Side-chain swaps in a minibinder for an Actinomycetes aminotransferase

The target is an aspartate/tyrosine/aromatic aminotransferase from Actinomycetes, or possibly one domain of it: MGARELVADAARRPVEAAEAAVEGVSAEVLNRMPDGTHNSMSWLLWHAARQQDAQIAQLCGAEQIWTAEGWSDSFGLDRAVGDFGFGDGPEQVAGVRVEDPGLLVGYLRAVCCATVQYVGSLDDAALDEVVDESWDPPVTRGMRIVSTIDDATQHVGQAAYVRGLVSDWSGRY

The starting binder has 74 residues: SEEERARYRRILPIAEARVKEVQKELRERLPGKPYSPFALDYSGEEGERILALFKELFALEYLVNELRIKLFQQ

Co-folded model of the target and the binder:
């Protein structure tokens, strides 16, 4: 199994985890903020997909799935179209309200599918190309792809944890 | 329109240059690891400055990508 196959396998996992995390969830629980101040499942799942979409689109020079496939209109949020919630406080978190968990999972699935397609289009040498000089040492394309998948997985894991905090759901394993 | 395209051609190199300046300032301020803005402490004066730089970088990167698509890719 080569590096691209491993990365593609990892790229499929955030949506699978999100499907499990939202199974049977009510809209009330989906949007509930722990203690009124911490991130909701809706925000975490939206943010997970938005950051991956934005970063993969930048790597491949394409329009984000968010706008290209009409997801921004479907979500109908009152925020700038390019905004993915980095640094949001509780008021902005509360503004990400989603009634249908299928909207969150559907968008994340579209982003994950696009990531798998992008990885499949690369050769091994492309993974080693430097794409970000903000860091020392610089970040390569492969490192950036792994970082976006990792960030999405972490936020999805946080969403599952939040569900347990704000409801009687006992999803473990 | 030709007017819009002329404006985009003027803005794009300015935005690209600003991306490089923000990246350079981040490189001077960031620890070597981890390589994730989500893993950093944004408290205090230095943390707030780094947070502001990332917010600017993400907005600039969005703008640059949009302009490149409009000018070169349709």
């Amino acid at each position: 199994m080569g590096a691209r196959e491993l990365v593609a396998d990892a790229a499929r996992r955030p949506v699978e985890a999100a499907e499990a995390a939202v199974e049977g969830v009510s809209a009330e629980v989906l949007n509930r903020m722990p203690d009124g101040t911490h991130n909701s499942m809706s925000w975490l799942l939206w943010h997970a997909a938005r950051q991956q979409d934005a970063q993969i689109a930048q790597l491949c020079g394409a329009e984000q799935i968010w706008t290209a496939e009409g997801w921004s209109d479907s979500f109908g949020l009152d925020r700038a179209v390019g905004d993915f919630g980095f640094g949001d406080g509780p008021e902005q978190v509360a503004g990400v309200r989603v009634e249908d968990p299928g909207l969150l999972v559907g968008y994340l699935r579209a982003v994950c599918c696009a990531t798998v397609q992008y990885v499949g289009s690369l050769d091994d040498a492309a993974l080693d190309e430097v794409v970000d000089e903000s860091w020392d040492p610089p970040v390569t394309r492969g490192m950036r792809i792994v970082s976006t998948i990792d960030d999405a997985t972490q936020h999805v894991g946080q969403a599952a944890y939040v569900r347990g905090l704000v409801s009687d759901w006992s999803g473990r394993y | 329109s030709e007017e819009e395209r002329a404006r985009y051609r003027r803005i794009l190199p300015i935005a690209e240059a600003r991306v490089k300046e923000v990246q350079k300032e981040l490189r001077e301020r960031l620890p070597g690891k981890p390589y994730s803005p989500f893993a950093l402490d944004y408290s205090g004066e230095e943390g707030e400055r780094i947070l502001a730089l990332f917010k600017e970088l993400f907005a600039l990167e969005y703008l640059v990508n949009e302009l490149r698509i409009k000018l070169f890719q349709q």

The site is made largely of target loops. The binder's first helix lies against target Glu133, Ser134 and Trp135, and the loop after it reaches Trp135, Phe86 and Asp151. Its second helix covers target Phe84 and Phe86 and runs on toward Gly61, Ala62 and Glu63. All structures here are computed, and every verdict on binding is a prediction drawn from them, not a measurement. Each design makes its swaps in the running best, initially the starting binder.

1. Arginine in place of Ile69 leaves predicted binding about the same. On the second helix, both side chains rest against target Ala62 and Glu63, and arginine also reaches Gly61. No salt bridge to Glu63 appears, and isoleucine stays.

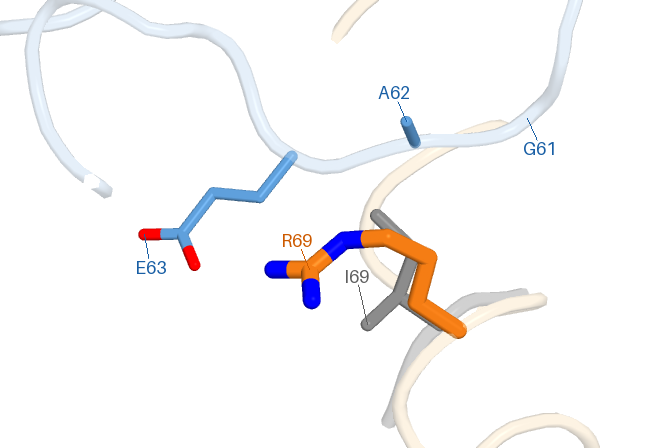
Arginine in place of Ile69 beside target Gly61, Ala62 and Glu63, with the old side chain gray, the new one orange and target residues blue. Only one of the repeated predictions is pictured each time, with dashes for its possible hydrogen bonds; the text counts only contacts that most of the models share.

2. With tyrosine in place of Arg27 and isoleucine in place of Asn65, the design underperforms badly in silico. Binder Arg27 hydrogen-bonds to the target backbone at Glu133 and Ser134, and binder Asn65 does so at Ala62, which an isoleucine side chain cannot. The variant cannot be placed reliably on the target, so lost anchoring is only an inference, and neither swap can be singled out. Both are dropped.

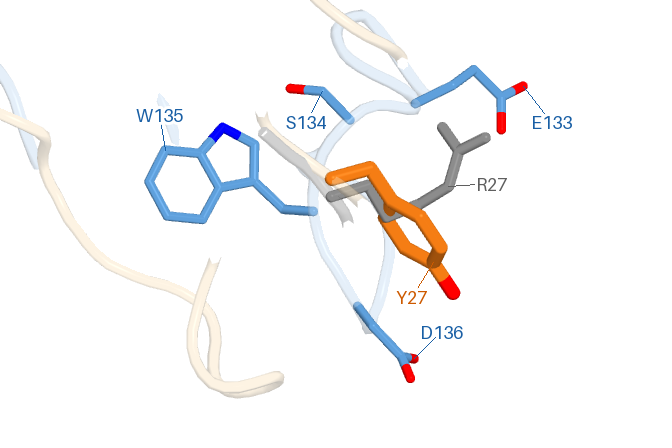
Tyrosine in place of Arg27, with target Glu133, Ser134, Trp135 and Asp136.

3. Lysine in place of Leu57 is predicted to bind better. Leucine, on the second helix, only grazes target Ser134, whereas lysine forms a salt bridge with target Asp132. That pairing apparently outweighs the nearby positive charge of target Arg144. This design becomes the running best.

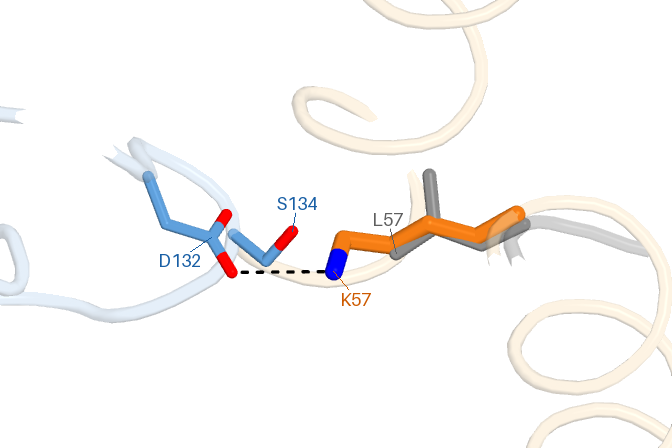
Lysine in place of Leu57, with target Asp132 and Ser134.

4. Phenylalanine in place of Tyr62 makes no clear difference in silico. The ring still lies against target Gly82 and also meets Val81, suggesting that the hydroxyl adds little. Tyrosine is retained.

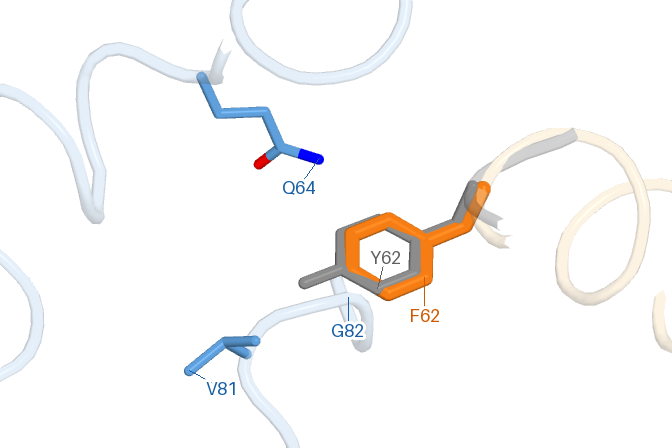
Phenylalanine in place of Tyr62, with target Gln64, Val81 and Gly82.

5. Tryptophan in place of Glu61 is about as likely to bind, by the model. This second-helix position keeps its contact with target Gln58 and sheds a negative charge near target Asp132. Binder Tyr35 gains hydrogen bonds to target Arg144 and Ser147, while binder Pro37 and Phe38 lose some packing. These changes may cancel, and the swap is not kept.

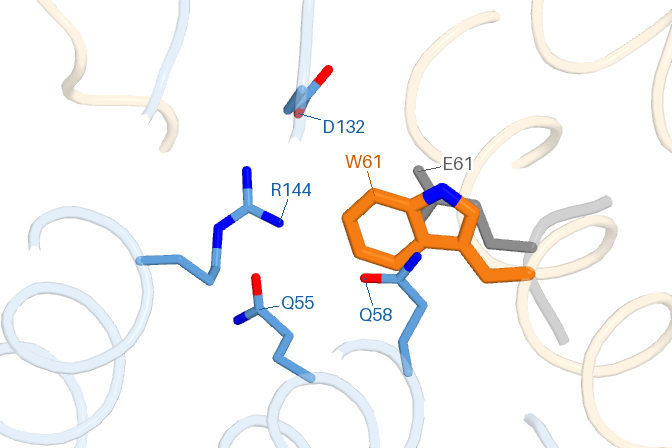
Tryptophan in place of Glu61, with target Gln55, Gln58, Asp132 and Arg144.

6. Aspartate in place of Phe38 outperforms the running best in silico. The ring, in the binder's loop, sits against target His47, Phe84, Phe86 and Asp151. Aspartate instead hydrogen-bonds to His47 and touches target His155 and Asp151, despite sharing the latter's charge. A smaller, polar side chain seems to suit this partly charged pocket better than an aromatic one. The swap is carried forward with Lys57.

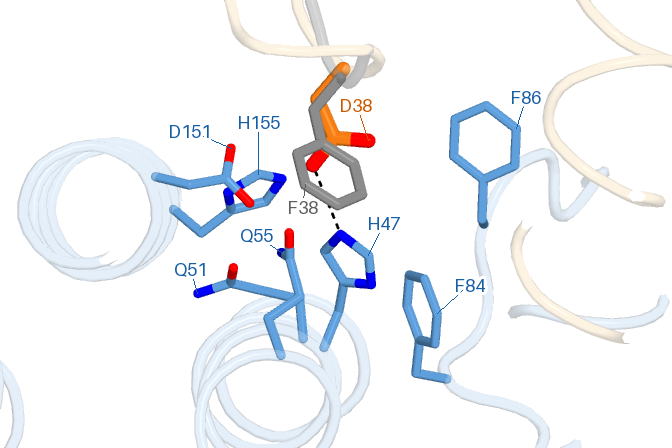
Aspartate in place of Phe38, with target His47, Phe84, Phe86, Asp151 and His155.

7. Glutamate in place of Asp38, together with leucine in place of Phe54, comes out level in silico. Glutamate loses the bond to target His47 and lies near the like charges of target Asp150 and Asp151. Leucine keeps contact with target Phe86 but not Trp135, which binder Leu40 now meets. That contact and new ones from binder Tyr35 may compensate. Neither swap is kept.

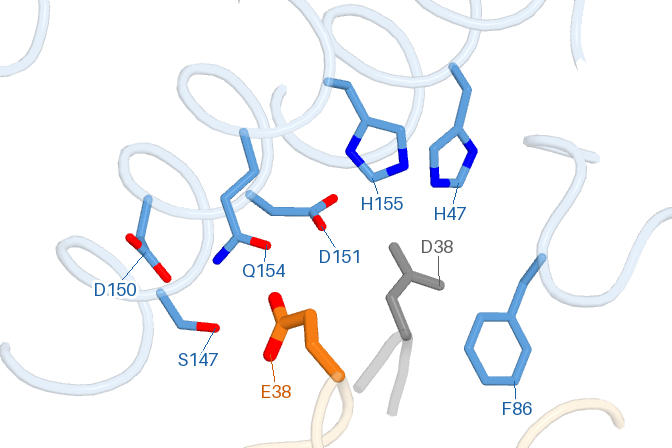
Glutamate in place of Asp38, with target His47, Asp150, Asp151 and His155.

8. Threonine in place of Asp38 is predicted to bind about equally well. It only brushes target Asp151 and Gln154, giving up both the bond to target His47 and the charge repulsion, while binder Tyr35 gains hydrogen bonds. The earlier gain here may therefore owe more to removing phenylalanine than to any particular bond. Aspartate stays.

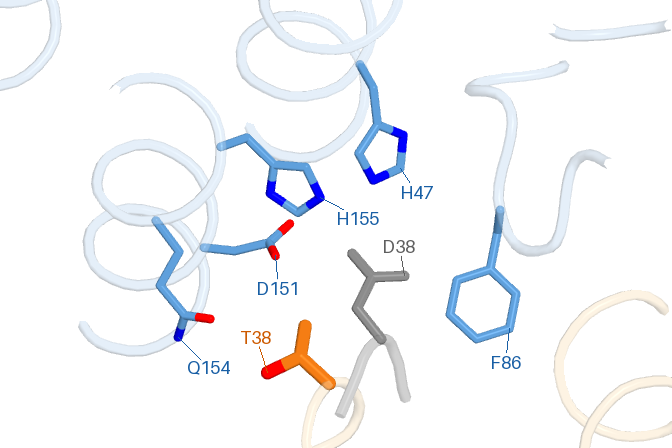
Threonine in place of Asp38, with target His47, Asp151, Gln154 and His155.

9. Asparagine in place of Lys57 and glutamine in place of Phe58 make the design far less likely to bind, by the model. The short, neutral asparagine loses the salt bridge to target Asp132. Glutamine still touches target Phe84 and adds a hydrogen bond to the backbone of target Gly82, but loses contact with target Phe86. The new bond seems a poor trade for a charge pair and aromatic packing, and both swaps are discarded.

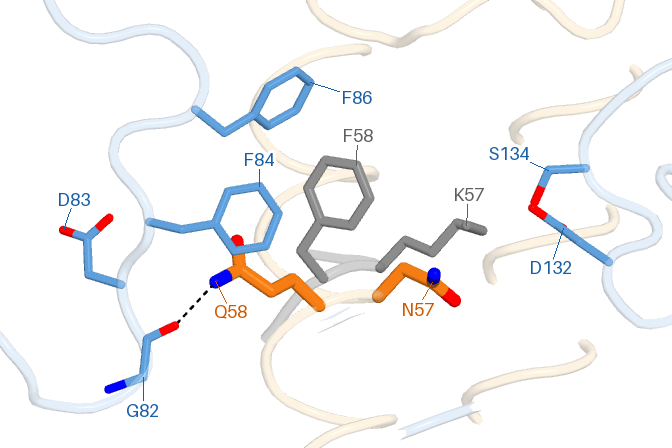
Asparagine in place of Lys57 and glutamine in place of Phe58, with target Gly82, Phe84, Phe86 and Asp132.

10. With alanine in place of Glu4, predicted binding is essentially unchanged. The position lies early in the first helix, where neither side chain has a lasting contact with the target. The running best stands.

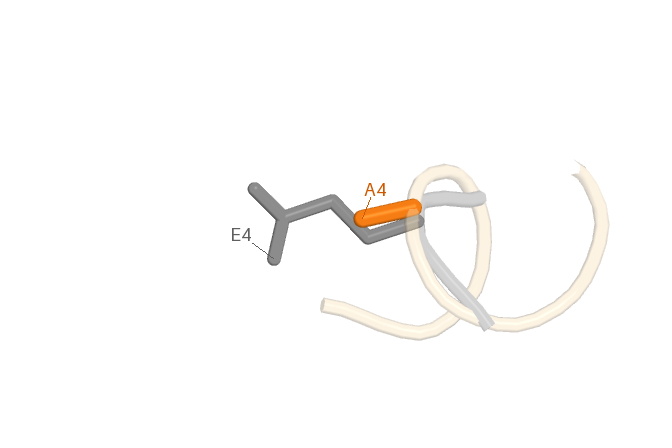
Alanine in place of Glu4, with no target residue near enough to draw.

11. Methionine in place of Lys57 underperforms in silico. Methionine is long and flexible like lysine but uncharged, and the salt bridge to target Asp132 disappears with nothing to replace it. This lone swap points to charge, more than length, as lysine's contribution. Lysine remains.

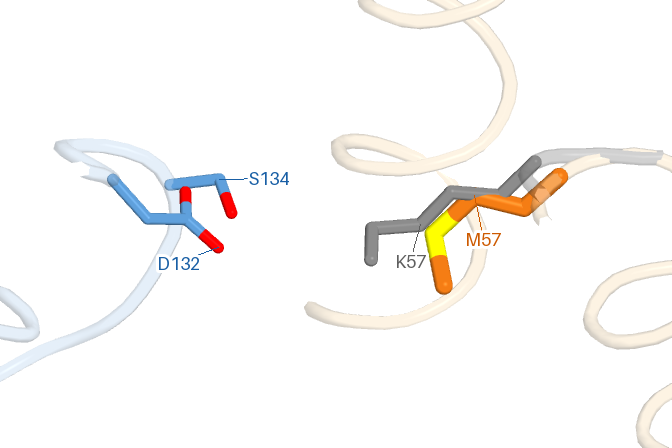
Methionine in place of Lys57, with target Asp132 and Ser134.

12. Asparagine in place of Gln73 roughly matches the running best in silico. Near the binder's C-terminus, either amide hydrogen-bonds to the backbone of target Gly61, so the shorter reach appears sufficient. Glutamine is kept.

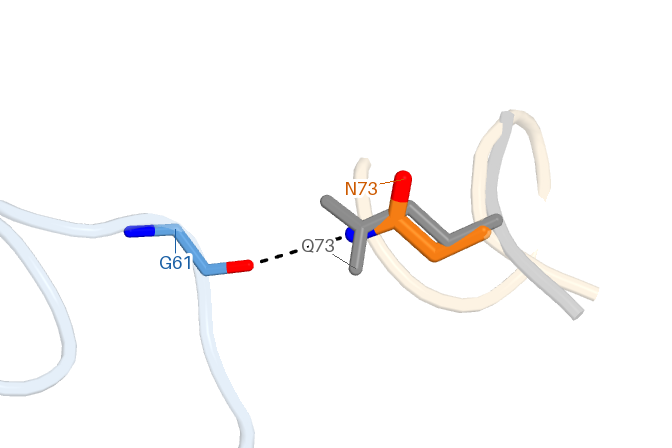
Asparagine in place of Gln73, with target Gly61.

13. A design with threonine in place of Gln23 and tryptophan in place of Ile69 is predicted to bind worse. Threonine, on the first helix, keeps contact with target Ser134 and adds Glu133. Tryptophan stays against target Ala62 and Glu63 but leaves Gly61. Elsewhere, binder Asp38 loses its bond to target His47, and binder Tyr42 parts from target Phe86. The bulky ring may shift how the binder sits, but the two swaps are not separated here, and neither is kept.

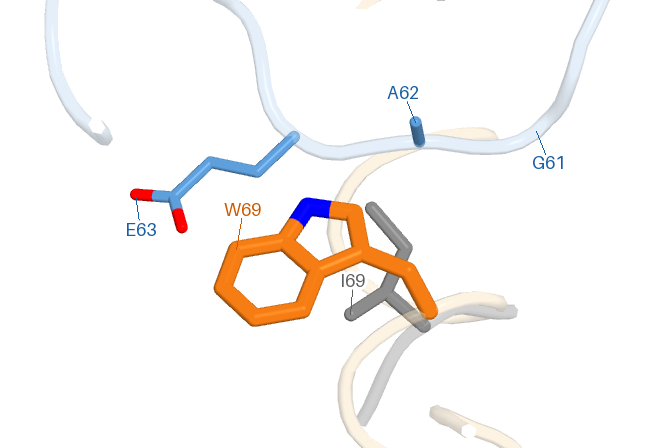
Tryptophan in place of Ile69, with target Gly61, Ala62 and Glu63.

14. Arginine in place of Leu30 is neither more nor less likely to bind, by the model. This first-helix position loses its hydrophobic contact with target Trp135, but binder Leu40 comes against that ring, perhaps making up the loss. Leu30 stays.

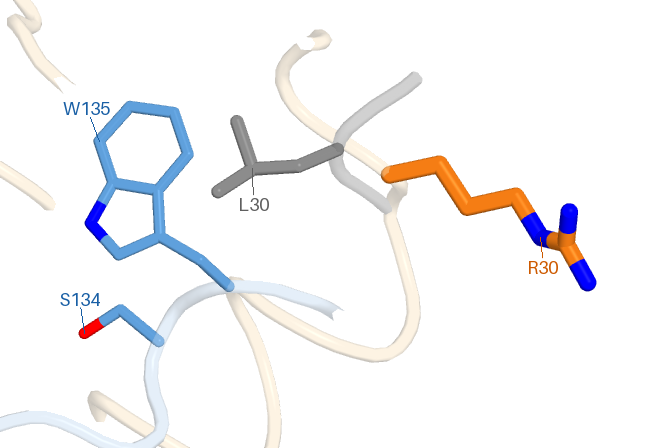
Arginine in place of Leu30, with target Ser134 and Trp135.

15. Aspartate in place of Glu61 performs much like the running best in silico. The shorter acid still touches target Gln58 and no longer lies close to target Asp132. Binder Tyr35 gains hydrogen bonds to target Arg144 and Ser147 as binder Asp38 loses its bond to target His47, possibly an even exchange. The swap is set aside.

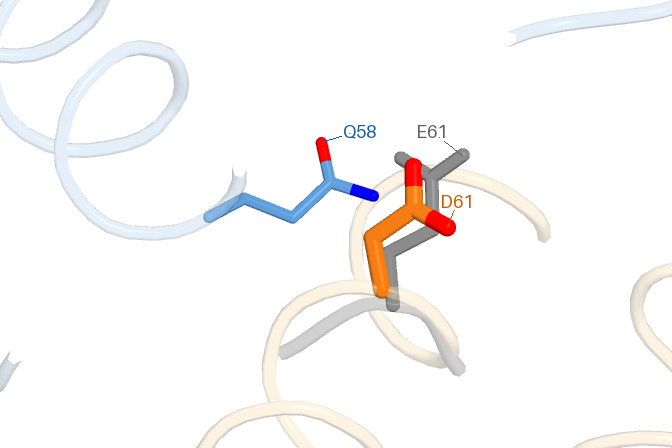
Aspartate in place of Glu61, with target Gln58.

16. With arginine in place of Pro31 and asparagine in place of Ser36, the design is predicted to bind better. Both lie in the binder's loop, and their own contacts do not explain the result. Position 31 has no lasting target contact before or after, and position 36 goes from grazing target Trp135, Ser147 and Asp151 to grazing only Trp135. Elsewhere, binder Arg27 gains a hydrogen bond to the Trp135 backbone and binder Tyr35 gains one to target Arg144, while binder Asp38 lets go of target His47. The loop may settle differently, through either swap or both. This design becomes the running best.

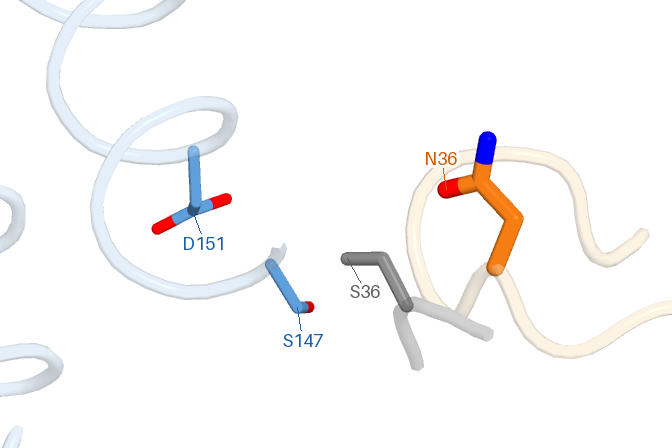
Asparagine in place of Ser36, with target Ser147 and Asp151.

17. Methionine in place of Leu30, combined with tryptophan in place of Tyr35, is less likely to bind, by the model. Methionine meets target Trp135 as leucine does. Tryptophan preserves packing against target Trp135, Val139 and Met143 but loses tyrosine's hydrogen bonds to target Arg144 and Ser147. Binder Gln23 also loses a bond to target Asp132. The missing hydroxyl is a plausible cause, though the paired swaps leave that unproven. Neither is kept.

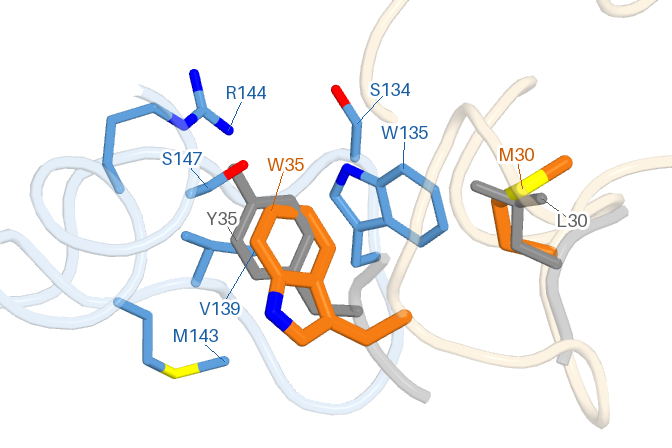
Methionine in place of Leu30 and tryptophan in place of Tyr35, with target Trp135, Val139, Met143, Arg144 and Ser147.

The best overall is design 16, which carries Arg31, Asn36, Asp38 and Lys57 and is predicted to bind far better than the start: SEEERARYRRILPIAEARVKEVQKELRERLRGKPYNPDALDYSGEEGERILALFKEKFALEYLVNELRIKLFQQ

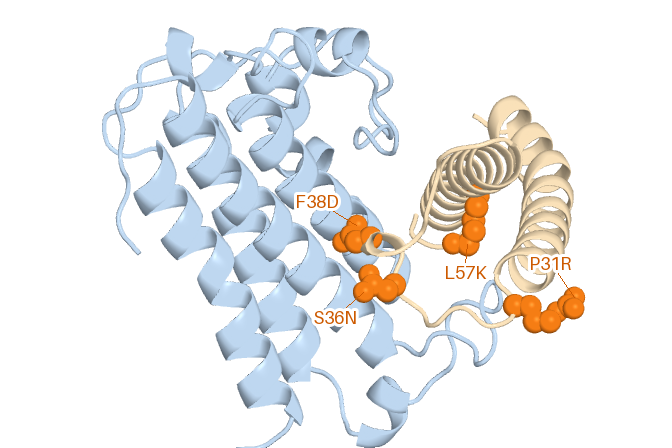
The final complex, with the target pale blue, the binder pale orange and the side chains that differ from the start as orange spheres.

Against this target, the predictions favor a hydrophobic center with polar anchors around it. Binder Tyr42, Leu51, Phe54 and Phe58 cover target Phe86, while binder Leu30, Tyr35, Pro37 and Phe54 surround target Trp135. The clearest preference is for a positive side chain at binder position 57, where lysine pairs with target Asp132. Position 38 does better with a polar residue than with phenylalanine, and needs no bond to target His47. Arg31 and Asn36 are favored as a pair in the binder's loop.

On the weaker evidence of paired swaps, the predictions also favor keeping an aromatic ring at binder position 58, a hydrogen-bonding tyrosine at 35, and Arg27 and Asn65 against the target backbone. They disfavor neutralizing position 57, giving up those anchors, or combining threonine at 23 with tryptophan at 69. Binder positions 4, 61, 62 and 73 tolerate the swaps tried, as 30 and 69 tolerate arginine, with no predicted gain.